# Tuning an antibody Fv against a DUF433 protein

A tryptophan at the end of a helix is the landmark of this site on the DUF433 domain-containing protein from Gloeobacterales. The binder is an antibody Fv, numbered sequentially along each chain.

Target: MTNGRTPTAYRHIELTEDGQAILADSQIKVKQLAAEHTAWGSGPEALVGAHHPLTLAQILSALAYYYDHKEQLDSEIQSDQERTDQQRALQQQQPSPALEKLRALKAAQSIGQTEL

Starting design: VH: QVQLTESGPGLVAPSQSLSITCTVSGFSLNKYVLHWVRQPPGKGLEWLVVINRLGITRYNSALKSRLSISKDNSKSQVFLKMNSLQTDDTAMYYCARDLEMEYWGQGTTLTVSS VL: DIELTQSPATLSVTPGDSVSLSCRASQSISGALHWYQQKSHESPRLLIKYGSESVSGIPSRFSGSGSGTDFTLSINSVETEDFGMYFCQQGQKLVATFGGGTKLEIK

Predicted complex (target, then binder):
Amino acid sequence: MTNGRTPTAYRHIELTEDGQAILADSQIKVKQLAAEHTAWGSGPEALVGAHHPLTLAQILSALAYYYDHKEQLDSEIQSDQERTDQQRALQQQQPSPALEKLRALKAAQSIGQTEL
Amino acid sequence: QVQLTESGPGLVAPSQSLSITCTVSGFSLNKYVLHWVRQPPGKGLEWLVVINRLGITRYNSALKSRLSISKDNSKSQVFLKMNSLQTDDTAMYYCARDLEMEYWGQGTTLTVSS
Amino acid sequence: DIELTQSPATLSVTPGDSVSLSCRASQSISGALHWYQQKSHESPRLLIKYGSESVSGIPSRFSGSGSGTDFTLSINSVETEDFGMYFCQQGQKLVATFGGGTKLEIK
């Protein structure tokens, strides 16, 4: 029973219901390995070392899938990075309740010159 | 030919800040990963920091509060900055390329002394 | 953090001997283990990468073995140019740690 998974022509690589390529046994996304590979120059041996207990065969299959779908996966990786950056920026616009309380306490004290 | 060359002030007083530069040639900085590694006199190697192709960094956790790394791809330079220098920061400072550190500069000596 | 313990701290040999240098990790690592040579007044030189992978331009008398927590650098028939310091380094999770080093010296 595949839980809505679709096999691919690549050993170890399956597609989720929403079309995401994953390593079947670990559920690690191919685009996660691809992002590391492109950003760090990590070859197959480096990726095996970083992702215990993945095997060299699993890593090589994921990279083969990546290079055959490079334009799509690079676009997804960039879109994910842009979405994460936007979410981080929105969170910075809403300071925590603790920070608001600290600012209120400082405002209640005399404001003088400081050389901090 | 791949070359890495470190340069810095040589001698600095305690409590001051340091900036050391790694100037590279024979490759584009935006295509490779660079490290800083130091070696106190007569002692072993201590890894400090790495910057990847996209500018993402990883730091030696014991030193992270005092270190920063940046690069300028147009000048082919990587910069190490270190604050609050102490005498035990005296060392040879190396830059190195690749995750496996296959290419190294010749190093630059920093002495922290009154 | 992963600690690397190199042993012995100093190894005294006669040229022509074959030797093994040990690097033990405090936790299992999955092969991001590299070996470097450093001669007096020189920069480190990569000898072996990923436990046992050869590096271009390195003499075949150098070889690496081991996995998990125990790694070995072997030098078959030590030459006079081989004397110096040897360091292991792990790169798991994109950070790095060096071992304390083994000094290889002439007996």

At the start, target Trp40 is surrounded by heavy-chain Val33, Val50, Asn52, Ile56, Arg58 and Leu99, plus light-chain Leu94. The light chain also reaches target Glu45, Ala46 and Gly49. Every structure and outcome here comes from a predictive model, with nothing measured. Each candidate is made from the incumbent, the best design so far, and compared with it.

## 1. Heavy-chain N52F/R53M

In CDR-H2, Asn52 rests against target Ala39 and Trp40, while its neighbor Arg53 hydrogen-bonds to the backbone of target Thr38 and Ala39.

By the model, this candidate is far less likely to bind, and it is dropped. No reliable pose emerges. The bulky phenylalanine may crowd the target tryptophan, but the swaps cannot be judged separately.

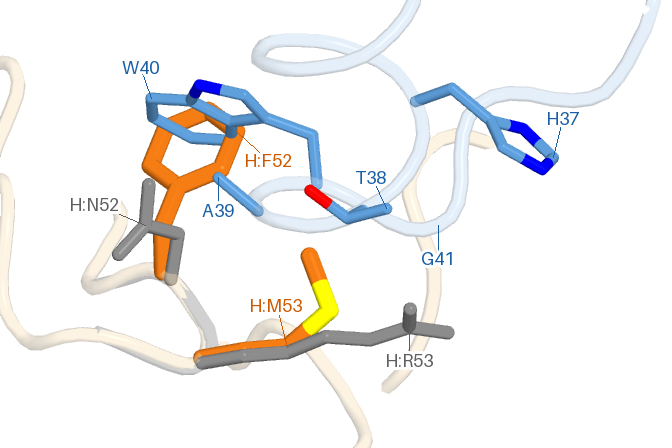
Heavy-chain N52F/R53M laid onto the earlier pose, with old side chains gray, new ones orange and target His37 to Gly41 blue. These views use one predicted model apiece and draw its polar contacts as dashes; a bond that most other predictions lack is treated as absent in the text.

## 2. Heavy-chain R53L/light-chain S30K

Leucine replaces the same hydrogen-bonding arginine, and lysine replaces light-chain Ser30, which touches target Gly49.

Binding becomes much less likely in the model, so the starting design stays. The complex is too uncertain to read contacts from, leaving it open whether one swap or the combination is responsible.

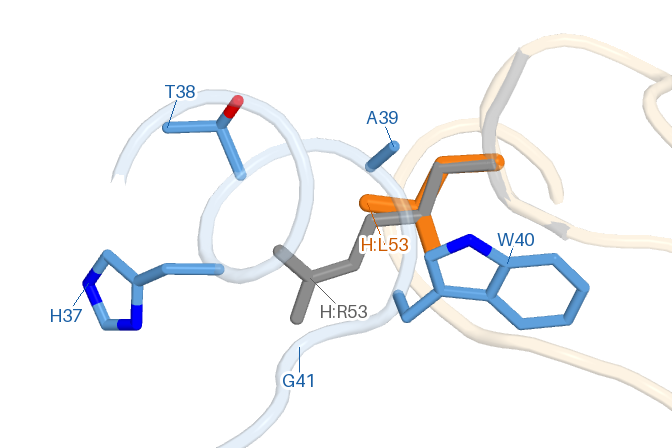
Heavy-chain R53L laid onto the earlier pose beside target His37 to Gly41.

## 3. Heavy-chain R53K/light-chain S30E

This pair keeps a positive charge beside target Thr38 and Ala39 and puts an acid where serine meets target Gly49.

The model finds the candidate less likely to bind, and neither swap is kept. Again it cannot place the antibody with confidence. Keeping the charge is evidently not enough in this pairing, though the glutamate could carry its own cost.

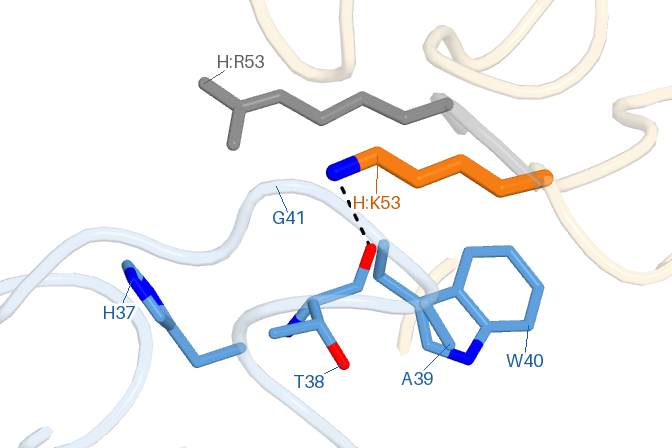
Heavy-chain R53K with target His37 to Gly41.

## 4. Light-chain G31L/L94F

Gly31 in CDR-L1 has no consistent target contact, and Leu94 in CDR-L3 leans on target Trp40.

This candidate is more likely to bind, by the model, and becomes the incumbent. Light-chain Leu31 reaches target Glu45, while light-chain Phe94 spreads across target Glu36, Trp40, Ser42 and Ala50. Light-chain Gln92 also gains a hydrogen bond to the backbone of target Gly49. The larger side chains probably bury surface that was left open, and the credit belongs to the pair.

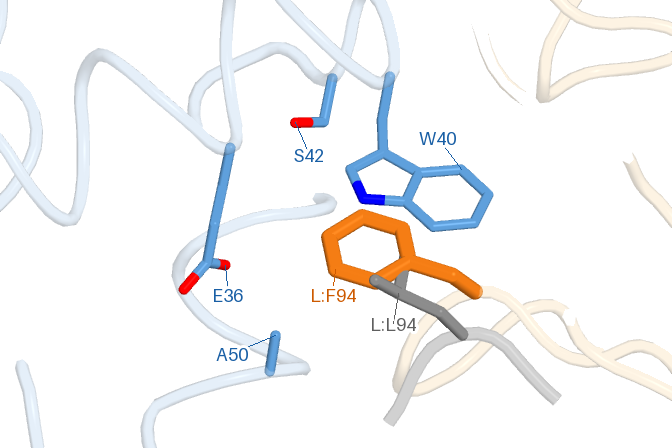
Light-chain L94F with target Glu36, Trp40, Ser42 and Ala50.

## 5. Heavy-chain T57A

Thr57 lies in CDR-H2 but makes no lasting contact with the target.

The predicted chance of binding is about the same, so threonine stays. Alanine makes no contact either, which probably explains the indifference. Heavy-chain Leu99 touches target Trp40 again, as it does in the starting design, without evident benefit.

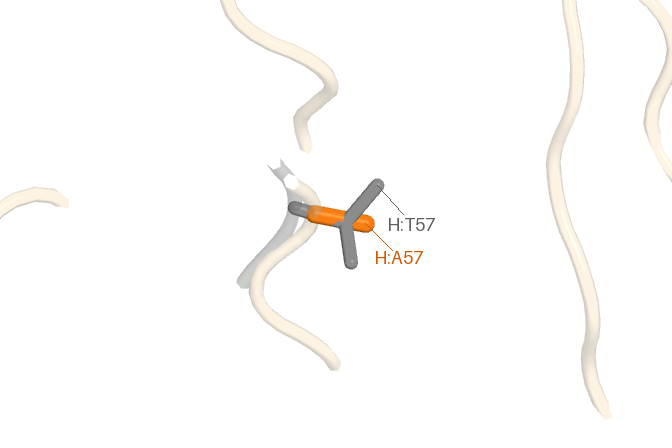
Heavy-chain T57A, with no target residue near enough to draw.

## 6. Light-chain A32L/E53L

Ala32 in CDR-L1 has no regular partner on the target. Glu53 in CDR-L2 sits close to target Glu45, putting two negative charges together.

The model makes this pair more likely to bind, and both swaps carry forward. The pose shifts, with light-chain Leu32 covering target Gly49 and Ala50 and light-chain Leu53 lying against target Glu45. Heavy-chain Leu99 picks up target Trp40, while light-chain Gln92 lets go of target Gly49 and light-chain Phe94 loses target Ala50.

Relief of charge repulsion is one plausible reason. Another is that glycine and alanine leave room on the target helix for a leucine to approach closely.

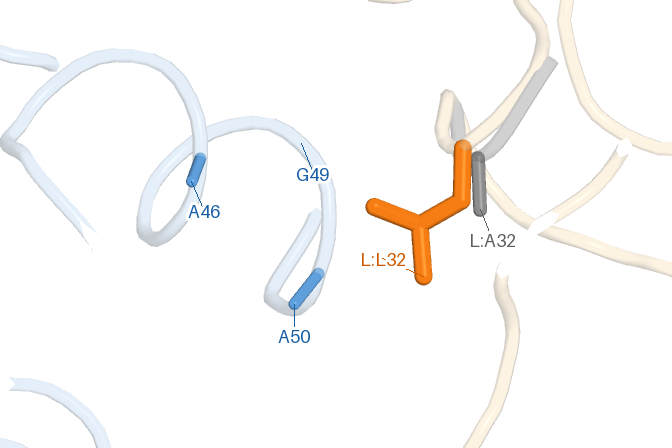
Light-chain A32L near target Ala46, Gly49 and Ala50, with the old binder laid onto the new pose.

## 7. Light-chain S30K

In the current pose, light-chain Ser30 hydrogen-bonds to the backbone of target Gly49.

With lysine there, the model considers binding more likely, and this becomes the incumbent. Lys30 lies along target His51 and His52 and hydrogen-bonds to the His52 backbone, so its length seems to extend the interface. Here the swap earns the credit alone. Its poor showing in candidate 2 may reflect the accompanying swap or the earlier light-chain surroundings.

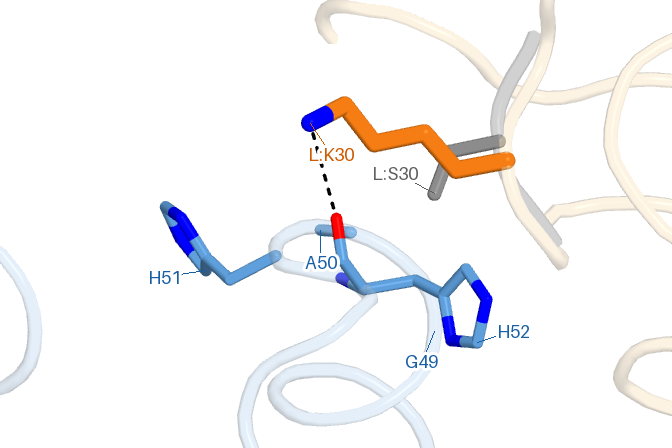
Light-chain S30K with target Gly49 to His52.

## 8. Heavy-chain N52M/light-chain K30F

Heavy-chain Asn52 now hydrogen-bonds to the backbone of target Ala39 and still touches Trp40. Light-chain Lys30 holds the two target histidines.

This candidate is far less likely to bind according to the model, and it is discarded. There is no trustworthy pose to inspect. Both replacements lack a side-chain hydrogen-bond donor, so lost polar contacts are a reasonable guess.

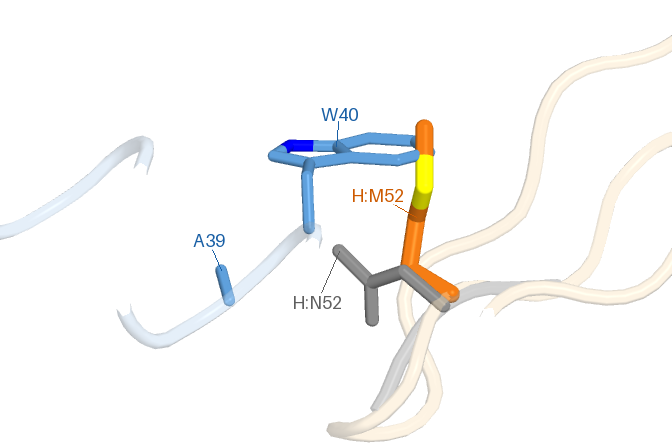
Heavy-chain N52M laid onto the earlier pose beside target Ala39 and Trp40.

## 9. Light-chain L32N/F94L

Light-chain Leu32 covers target Gly49 and Ala50, and light-chain Phe94 contacts target Glu36 and Trp40.

The modelled likelihood of binding falls sharply, so the incumbent holds. The asparagine only grazes Gly49 and Ala50, and the leucine keeps Trp40 but loses Glu36. Thinner packing at both spots is the likely cause, in unknown proportions.

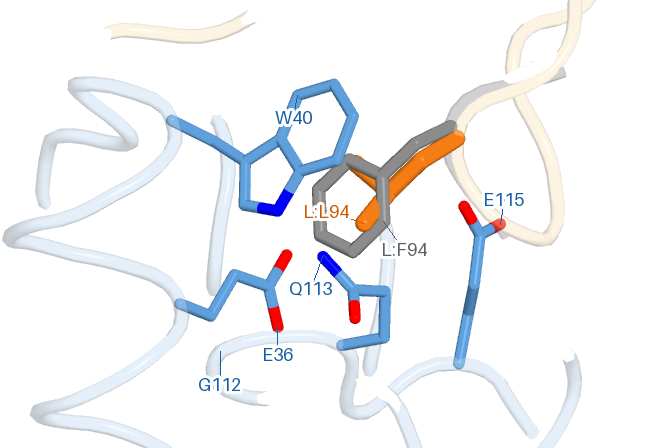
Light-chain F94L with target Glu36, Trp40, Gly112, Gln113 and Glu115, the old binder laid onto the new pose.

## 10. Heavy-chain R53F/light-chain L32I

In the incumbent, heavy-chain Arg53 hydrogen-bonds to the backbone of target His37, Thr38 and Ala39 and also touches Gly41. Light-chain Leu32 sits over target Gly49 and Ala50.

Binding is less likely by the model, and the pair is set aside. Phenylalanine contacts target Thr38 through Gly41 and keeps the main-chain bond to Ala39, but loses the bonds to His37 and Thr38. Isoleucine touches the same residues as leucine. The cost could lie in the ring's fit, the missing bonds or isoleucine's branching, and the contacts do not settle it.

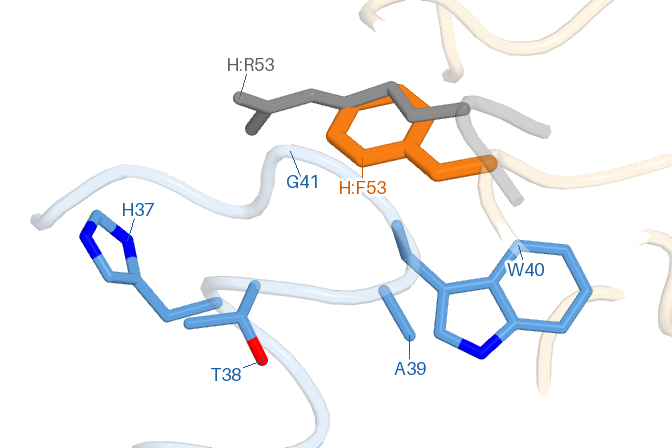
Heavy-chain R53F with target His37 to Gly41.

## 11. Heavy-chain R58W/light-chain Y50K

Arg58 in CDR-H2 flanks target Trp40, while Tyr50 in CDR-L2 lies over target Glu45 and Ala46.

The model judges this candidate much less likely to bind, and it goes no further. It yields no dependable pose. A second tryptophan may not fit beside Trp40, and lysine, although opposite in charge to Glu45, gives up tyrosine's flat packing face.

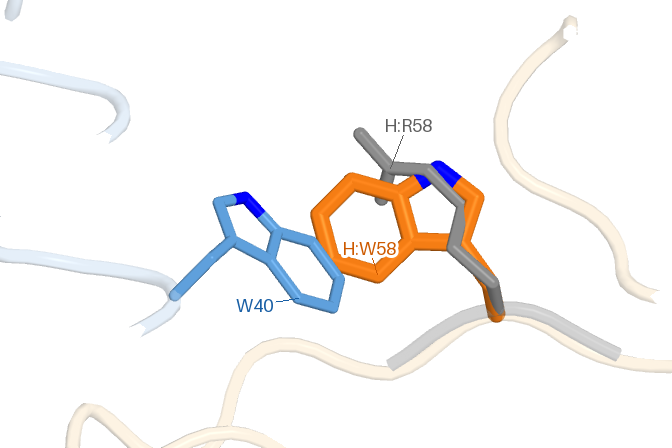
Heavy-chain R58W laid onto the earlier pose beside target Trp40.

## 12. Heavy-chain L99I/light-chain K49Y

Leu99 in CDR-H3 touches target Trp40 and Ser42. Light-chain Lys49, a framework residue, forms a salt bridge with target Glu45.

These swaps leave the antibody less likely to bind in the model, so both are dropped. Isoleucine keeps Trp40 but misses Ser42, and tyrosine finds no stable contact. Losing the salt bridge probably hurts, and the altered branching may add to it.

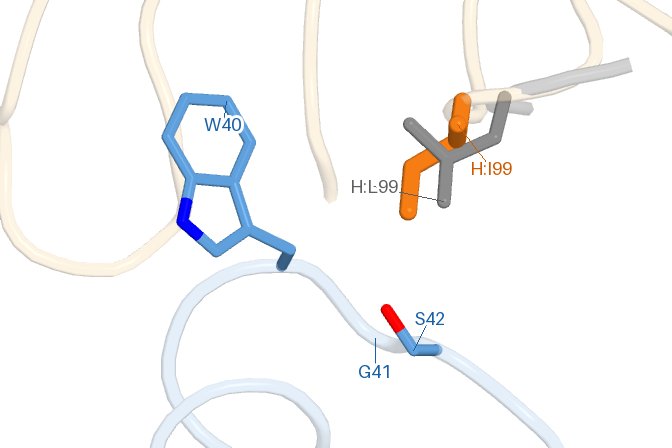
Heavy-chain L99I with target Trp40, Gly41 and Ser42.

## 13. Heavy-chain R58D/light-chain L31G

Heavy-chain Arg58 borders target Trp40. Light-chain Leu31 now rests on target Gly49 and His52 and shares a main-chain hydrogen bond with Gly49.

By the model, the result is less likely to bind, and the incumbent stays. Aspartate makes no sustained contact, and glycine keeps the hydrogen bond without the packing. Heavy-chain Asn52 also loses its bond to target Ala39, although heavy-chain Arg53 gains contact with Trp40. Shortening both side chains presumably uncovers useful target surface.

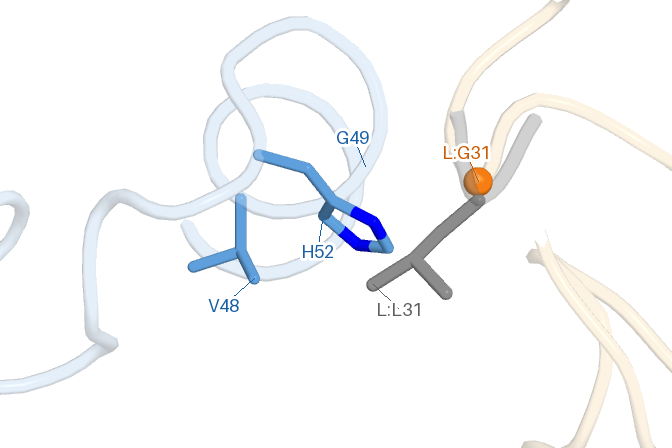
Light-chain L31G with target Val48, Gly49 and His52.

## 14. Heavy-chain R53L/D98S

Heavy-chain Arg53 bonds to the target backbone from His37 to Ala39, whereas Asp98 in CDR-H3 has no persistent target contact.

The candidate is about as likely to bind as the incumbent, by the model, and is not adopted. Leucine keeps the main-chain bond to target Ala39 and nestles against Ala39, Trp40 and Gly41, while serine stays out of contact. Arginine's side-chain hydrogen bonds therefore look dispensable here, perhaps offset by leucine's packing or an indirect effect of D98S.

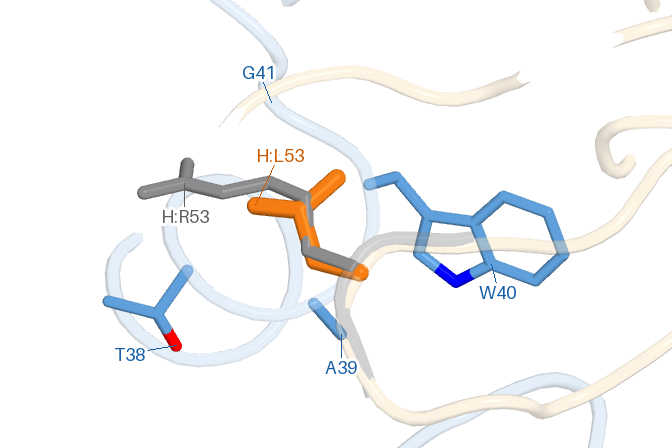
Heavy-chain R53L near target Thr38 to Gly41, with the old binder laid onto the new pose.

## 15. Light-chain K93N

Lys93 in CDR-L3 has no steady partner on the target.

The model sees binding as essentially no more or less likely, and lysine remains. Asparagine only brushes target Gln113, outside the main site, which is probably too little to matter.

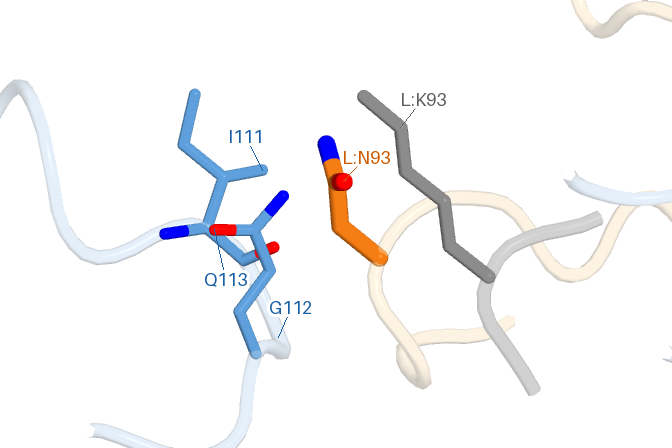
Light-chain K93N with target Ile111, Gly112 and Gln113.

## What this target wants

The best design is candidate 7, which carries light-chain S30K/G31L/A32L/E53L/L94F and an unchanged heavy chain. By the model, it is far more likely to bind than the start, and its interface is predicted with confidence.

Final design: VH: QVQLTESGPGLVAPSQSLSITCTVSGFSLNKYVLHWVRQPPGKGLEWLVVINRLGITRYNSALKSRLSISKDNSKSQVFLKMNSLQTDDTAMYYCARDLEMEYWGQGTTLTVSS VL: DIELTQSPATLSVTPGDSVSLSCRASQSIKLLLHWYQQKSHESPRLLIKYGSLSVSGIPSRFSGSGSGTDFTLSINSVETEDFGMYFCQQGQKFVATFGGGTKLEIK

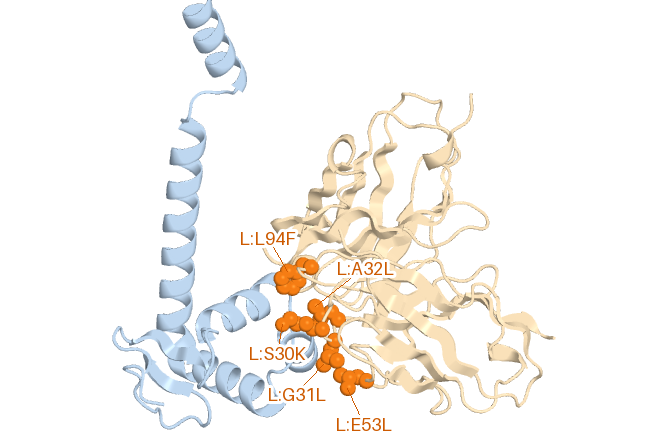
The final complex, with the target pale blue, the binder pale orange and side chains that differ from the start as orange spheres.

The predictions favor enclosing target Trp40 with heavy-chain Val33, Val50, Asn52, Arg58 and Leu99, completed by an aromatic ring at light-chain 94. The target backbone around Ala39 suits a small hydrogen-bonding residue at heavy-chain 52. Arginine serves well at heavy-chain 53, although leucine is tolerated in the final background alongside D98S.

Along target Gly49 to His52, they favor a long hydrogen-bond donor, lysine, at light-chain 30 and leucines at 31 and 32. Around target Glu45, they favor light-chain Lys49 for the salt bridge, Tyr50 for packing and an uncharged leucine at 53.

They argue against an acid facing target Glu45, larger hydrophobic residues at heavy-chain 52, tryptophan or aspartate at heavy-chain 58, and smaller or polar replacements for the light-chain packing residues. Apart from the gain from light-chain S30K, these preferences rest on paired swaps and predicted contacts, so each position's share remains an inference.